Biochemist: The target is a DUF4242 domain-containing protein, and the binder is a 125-residue nanobody.

Target sequence: MGRYVIERELPGAGELDEQQLHDISARSNEVLAGMSHIEWVQSWVTDDKLYCVYDAANPEDIAEHARQGGFPCDRVSPVTGTISPETGR

Starting design: DVQLVESGGGLVQPGGSLRLSCAASGFQSLFALEGWFRQAPGKEREFIGAILVITKVLYYADSEQGRFTISRDNSKNTLYLQMNSLRPEDTAVYYCAKMLAYSSRYYRPSYRDYWGQGTLVTVSS

The two are predicted to dock like this:
């Protein structure tokens, strides 16, 4: 399992209300229910872009999730490391 | 599978109005970009405008200046094109499309477009 950051262009994403965010999340969960070796960790919603974090056996599973759900999938970046305030102590 | 059926075309006099409908059935994606195109005889297919279903952000072609309005009824999965102040040069077959576009630098996007069969609009005296 590797960790990936996915960038999804979605103009107007920062104006989504609670129902719309629920609908996006429910659609993702529906697609994932039919998949294995992929786990959604968390997504951040910004003005016109989503930053999503997934754990997957390979990046093809991330592309397949996007294909099945019709999600934008503009960039997939493998996570090679993490830093935090703790790292600098 | 997605099916798109346009309706509402016909013969209309210059200055008149028409509302086109595009009923979608089958799999529906919240992230789809849904739009209208037209093709006049002997010309390339021309983009009119589109709506991003989930955010409702609208896009219009630069050449479309206020005569055409796109809207969507999410409860009916139906896309509309309201055309006002019609001119003879608006005569064309009008198509709706559902456009699923995604990209990744690791994967070339599989651009999955679905198109209706088209509805003819004739603007003539």
């Amino acid at each position: 399992m590797g960790r990936y950051v996915i960038e999804r262009e979605l103009p107007g994403a920062g104006e989504l209300d609670e129902q719309q965010l629920h609908d996006i999340s429910a659609r993702s969960n529906e697609v994932l229910a039919g998949m294995s070796h992929i786990e959604w960790v968390q997504s951040w919603v910004t003005d016109d872009k989503l930053y999503c974090v997934y754990d997957a056996a390979n990046p093809e599973d991330i592309a397949e999730h996007a294909r099945q759900g019709g999600f934008p999938c503009d960039r997939v970046s493998p996570v090679t490391g993490t830093i935090s305030p703790e790292t600098g102590r | 599978d997605v099916q798109l059926v346009e309706s509402g075309g016909g013969l209309v006099q210059p200055g008149g109005s028409l509302r086109l409908s595009c009923a979608a059935s089958g799999f529906q994606s919240l992230f789809a970009l849904e739009g209208w195109f037209r093709q006049a005889p002997g010309k390339e297919r021309e983009f009119i405008g589109a709506i991003l279903v989930i955010t409702k952000v609208l896009y219009y072609a630069d050449s479309e200046q206020g005569r055409f309005t796109i809207s969507r009824d999410n409860s009916k999965n139906t896309l509309y094109l309201q055309m006002n102040s019609l001119r003879p040069e608006d005569t064309a077959v009008y198509y709706c499309a559902k456009m699923l576009a995604y990209s990744s630098r690791y994967y070339r996007p599989s651009y999955r477009d679905y198109w209706g069969q088209g509805t003819l609009v004739t603007v003539s005296s």

How does this design sit on the target?

Structural biologist: It has no reliable placement, so its contacts can't be assigned. All structures and binding changes here are computed, not measured. Numbering runs sequentially along each chain, without an antibody scheme, and each design is built on and compared with the best so far, the baseline.

Biochemist: Could I54H, in the binder's CDR2 loop, boost its affinity?

Structural biologist: No, it is predicted to reduce binding. A branched hydrocarbon becomes a more polar ring, but neither design is placed firmly enough to show why that hurts.

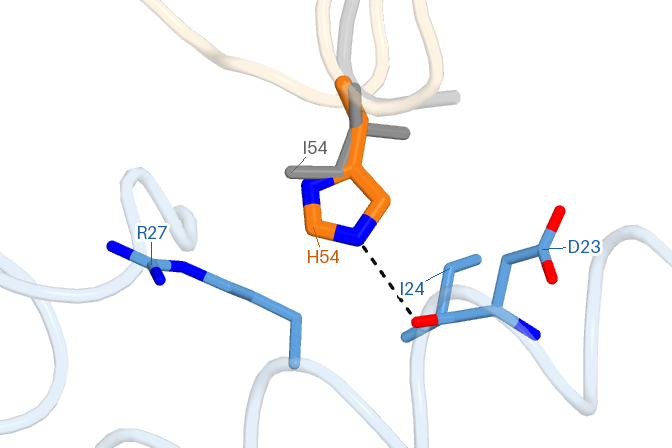
I54H near target D23, I24 and R27, with the old binder laid onto the new pose, the old side chain gray, the new one orange and target residues blue. These views use one predicted model apiece and draw its polar contacts as dashes; some don't hold up in repeat predictions, and the text doesn't count them.

Biochemist: Suppose I claim that I54R with Y59A, both in CDR2, makes a better binder. Do you agree?

Structural biologist: I disagree; predicted binding is worse. One mutation adds positive charge and the other removes an aromatic ring. Their effects can't be separated, and the pose remains uncertain.

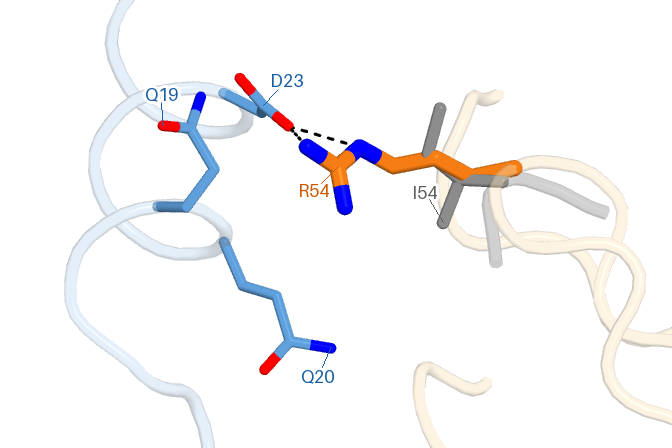
I54R with target Q19, Q20 and D23, the old binder laid onto the new pose.

Biochemist: Is the S104W design, mutated in CDR3, stronger or weaker than the baseline?

Structural biologist: Neither; it is expected to bind equivalently. A large aromatic replaces a small hydroxyl side chain without settling the pose, and the starting design stays the baseline.

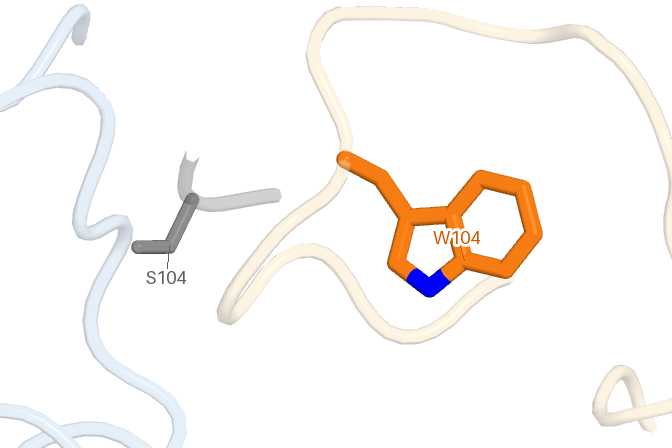
S104W with the old binder laid onto the new pose and no target residue close enough to draw.

Biochemist: Would L30H, in CDR1, leave it binding any differently?

Structural biologist: Yes, more weakly in the prediction. Leucine's hydrophobic character may be useful here, though there are no dependable contacts to confirm that.

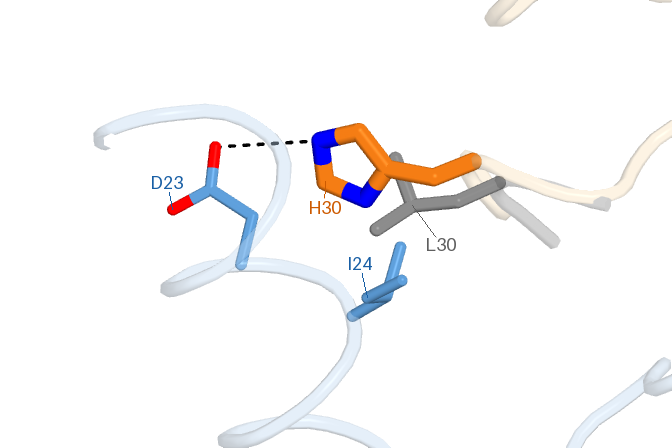
L30H with target D23 and I24.

Biochemist: After F27Q and L30R together in CDR1, does the binder attach better?

Structural biologist: No, it is modelled to attach less well. Two nonpolar side chains become polar, one of them charged. That could remove surface suited to burial, but the placement is too doubtful to tell.

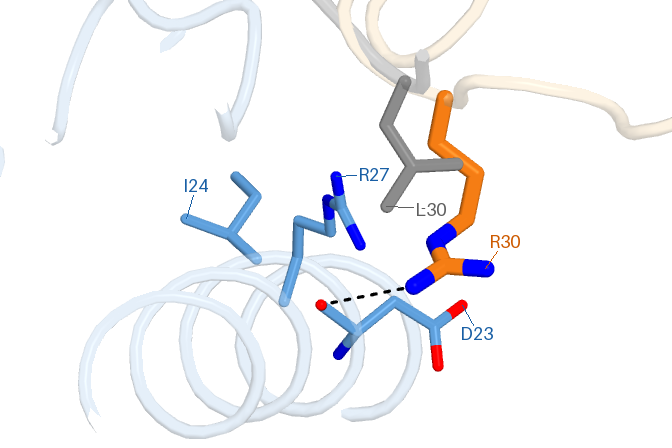
L30R with target D23, I24 and R27.

Biochemist: Could F31G in CDR1, with R105S in CDR3, strengthen binding?

Structural biologist: No, computed binding falls. The binder gives up an aromatic ring and a positive charge, and glycine may loosen its loop. With the pose unresolved, I can't say which matters.

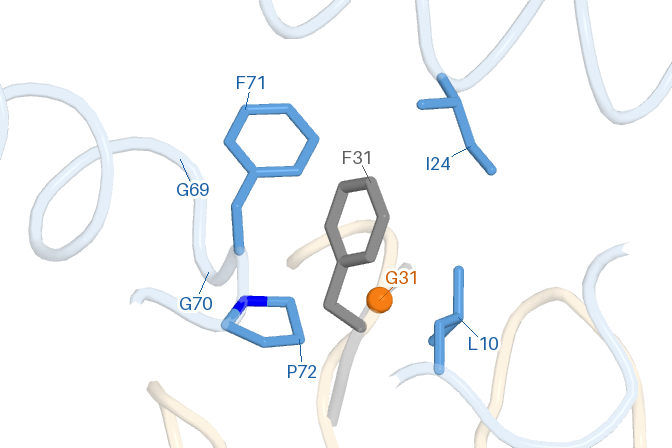
F31G with target L10, I24, G69, G70, F71 and P72.

Biochemist: My next claim is that Y106M, in CDR3, improves on the baseline. Agree or disagree?

Structural biologist: Disagree; they are predicted to be about equal. Exchanging tyrosine's ring for flexible methionine leaves the placement uncertain, and the mutation isn't kept.

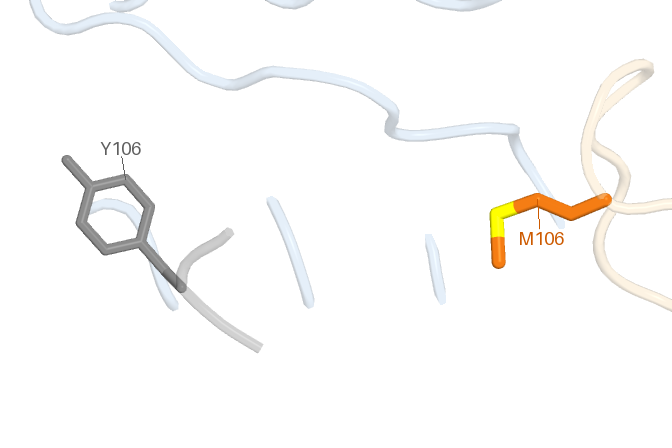
Y106M with the old binder laid onto the new pose and no target residue within drawing distance.

Biochemist: Which better describes the design with S110E in CDR3, a stronger binder or a weaker one?

Structural biologist: A stronger one, by prediction, and it becomes the baseline. The binder now has a credible pose. However, its new, negatively charged E110 makes no consistent contact with the target, so direct contacts don't explain the gain.

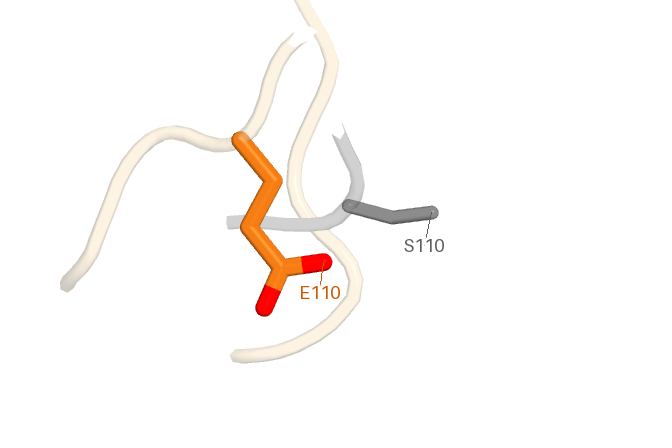
S110E, with no target residue near enough to draw.

Biochemist: Would adding Y59H, in CDR2, make any difference?

Structural biologist: Yes, the design is expected to bind more strongly, and Y59H is carried forward. Binder Y59 only grazes target P11, whereas the smaller histidine ring rests against it.

The pose also shifts. Binder L30 gains contact with target R27, and binder A101 with target G70 and F71. Meanwhile, binder F27 leaves target G69, and binder I54 stops packing against target L10 and Q20. The benefit may come from this resettling as much as from the histidine's own contact.

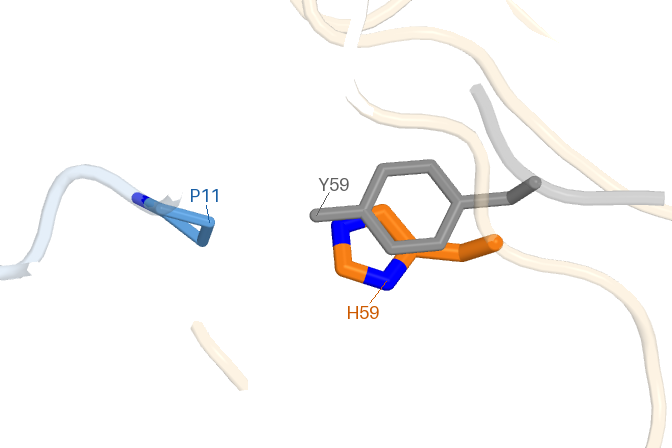
Y59H with target P11.

Biochemist: Can you say whether it attaches better after F31Y in CDR1 and Y102M in CDR3?

Structural biologist: It is predicted to attach far less well. Binder F31 nestles against target L10, I24, F71 and P72, a hydrophobic patch. Tyrosine keeps those partners and adds target G70, but may pay for bringing a hydroxyl into nonpolar surroundings.

Binder Y102 lies against target E9 and P11, while methionine retains only P11. Binder L30 also loses target R27, and binder I54 loses target I24. Either mutation, or both, could be responsible.

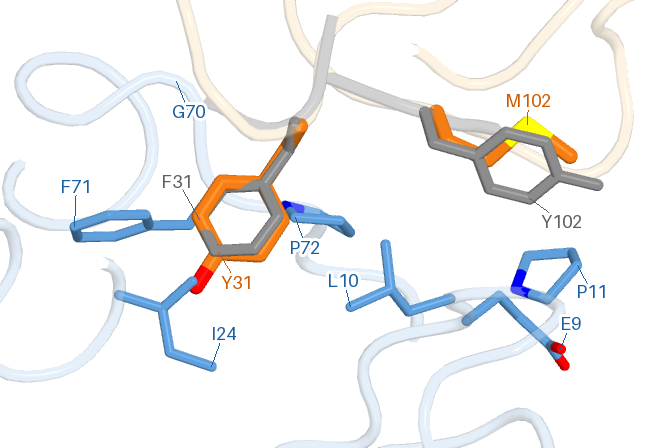
F31Y and Y102M with target E9, L10, P11, I24, G70, F71 and P72.

Biochemist: Could S29E with F31P, both in CDR1, raise affinity?

Structural biologist: No, computed binding drops sharply, and the pose becomes unreliable. In the baseline, binder S29 just brushes target G69 and G70, while binder F31 covers the hydrophobic patch. Proline removes that aromatic ring and constrains the backbone, and glutamate adds bulk and charge nearby. Either might disrupt the loop's fit.

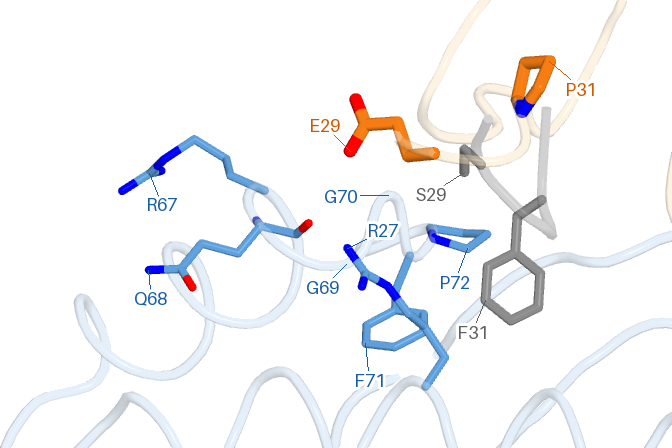
F31P and S29E laid onto the earlier design's pose, with target R27 and R67 through P72.

Biochemist: Take the claim that F31V alone makes a better binder. Do you agree?

Structural biologist: I disagree; it binds worse in the model. Valine still meets target L10, I24 and F71, but misses P72. Binder A101 picks up that proline and binder I54 gains target Q20, yet binder L30 loses target R27, and binder T55 and H59 lose their packing against target P11. This single mutation suggests that being hydrophobic isn't enough: the patch seems to need phenylalanine's reach or shape.

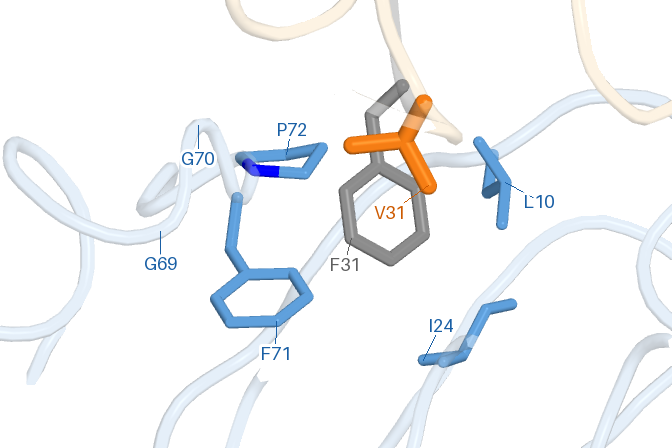
F31V with target L10, I24 and G69 through P72.

Biochemist: Does T55S, in CDR2, give a stronger binder or a weaker one?

Structural biologist: A weaker one, as modelled. Binder T55 hydrogen-bonds to the backbone of target P11 and fits against target P11, G12 and L16. Serine preserves the hydrogen bond but loses the packing, and binder L30 again parts from target R27. Threonine differs only by a methyl group, so that small nonpolar surface probably helps seat the loop.

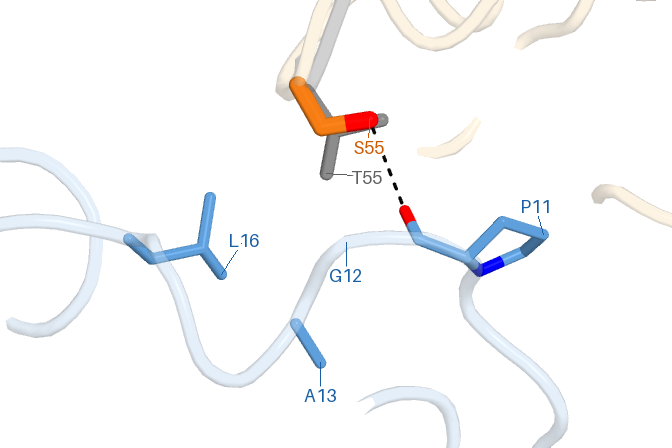
T55S with target P11, G12, A13 and L16.

Biochemist: Would L52W, also in CDR2, alter binding relative to the baseline?

Structural biologist: Yes, it is expected to weaken it. Tryptophan touches target L10 and P11, just as leucine does, but contacts around it rearrange. Binder I54 gains target L10 and Q20, and binder T55 gains target L10. Binder L30, H59 and A101 lose target R27, P11 and G70, respectively. The larger ring may favor some CDR2 packing at the expense of the overall fit.

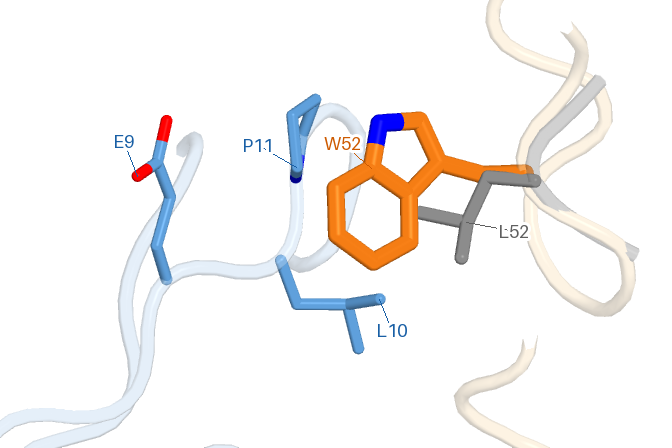
L52W with target E9, L10 and P11.

Biochemist: With F27W in CDR1 and R112Y in CDR3, does the binder attach better than before?

Structural biologist: Yes, it is predicted to attach better, and both mutations join the baseline. Binder F27 only skims target R27, whereas tryptophan lies against target G69. Glycine's lack of a side chain can let a broad ring approach the backbone closely.

Neither arginine nor tyrosine at binder position 112 keeps a regular target contact, and binder H59 loses its packing against target P11. The tryptophan offers the more visible explanation, but no design separates it from R112Y.

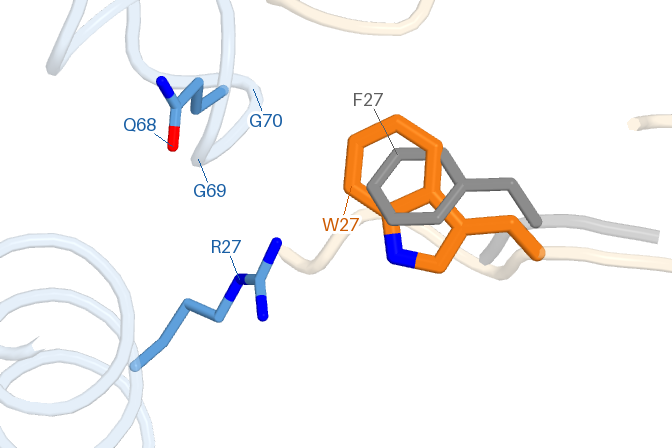
F27W with target R27, Q68, G69 and G70.

Biochemist: Could L30N with F31L, both in CDR1, boost binding?

Structural biologist: No, they reduce predicted binding. Binder L30 sits against target D23, I24 and R27, while asparagine makes only a glancing contact with D23. Leucine at binder position 31 keeps target L10, I24 and F71 but, like valine, misses P72. Binder S29 also loses a hydrogen bond to the backbone of target G70, although binder I54 gains packing against target Q20. A looser CDR1 fit seems plausible, with each mutation's share unknown.

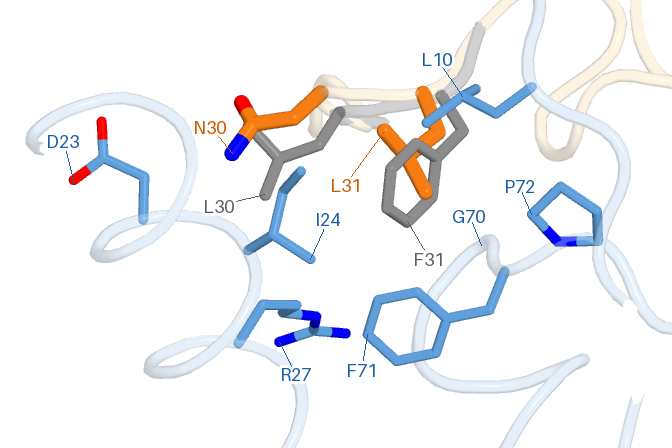
F31L and L30N with target L10, D23, I24, R27, G70, F71 and P72.

Biochemist: Which design comes out best overall?

Structural biologist: The one carrying F27W, Y59H, S110E and R112Y. It is predicted to bind far better than the starting design, and its interface is modelled with confidence.

Final design: DVQLVESGGGLVQPGGSLRLSCAASGWQSLFALEGWFRQAPGKEREFIGAILVITKVLHYADSEQGRFTISRDNSKNTLYLQMNSLRPEDTAVYYCAKMLAYSSRYYRPEYYDYWGQGTLVTVSS

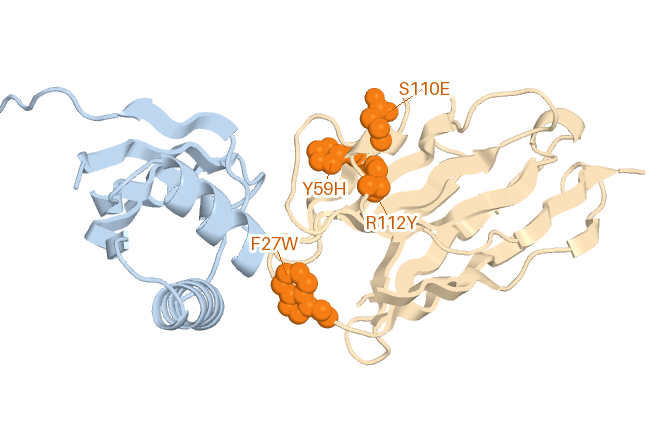
The whole final complex, with the target pale blue, the binder pale orange and side chains that differ from the start as orange spheres.

Biochemist: What does this target want from a binder, then?

Structural biologist: The predictions favor closely fitted nonpolar contacts, supported by hydrogen bonds. In the binder's CDR1, that means phenylalanine at 31 against target L10, I24, F71 and P72, and leucine at 30 along the target helix at D23, I24 and R27. Beside them, binder S29 hydrogen-bonds to the backbone of target G70, and binder W27 covers target G69.

In CDR2, they favor leucine at 52 against target L10 and P11, and threonine at 55 for both packing and a hydrogen bond. Binder I54 meets target L16 and I24 while its backbone hydrogen-bonds to target Q20, and binder V57 touches target P11. From CDR3, small A101 fits against target G70 through P72, and aromatic Y102 against target E9 and P11. Binder E110 and H59 are favored too, though the final contacts don't explain why.

The predictions argue against shrinking binder F31 to valine, removing the methyl of T55, enlarging L52 to tryptophan, or putting histidine at 30 or 54. Every design replacing binder L30 or F31 fares worse, albeit often alongside another mutation, so those hydrophobic side chains are the first to preserve.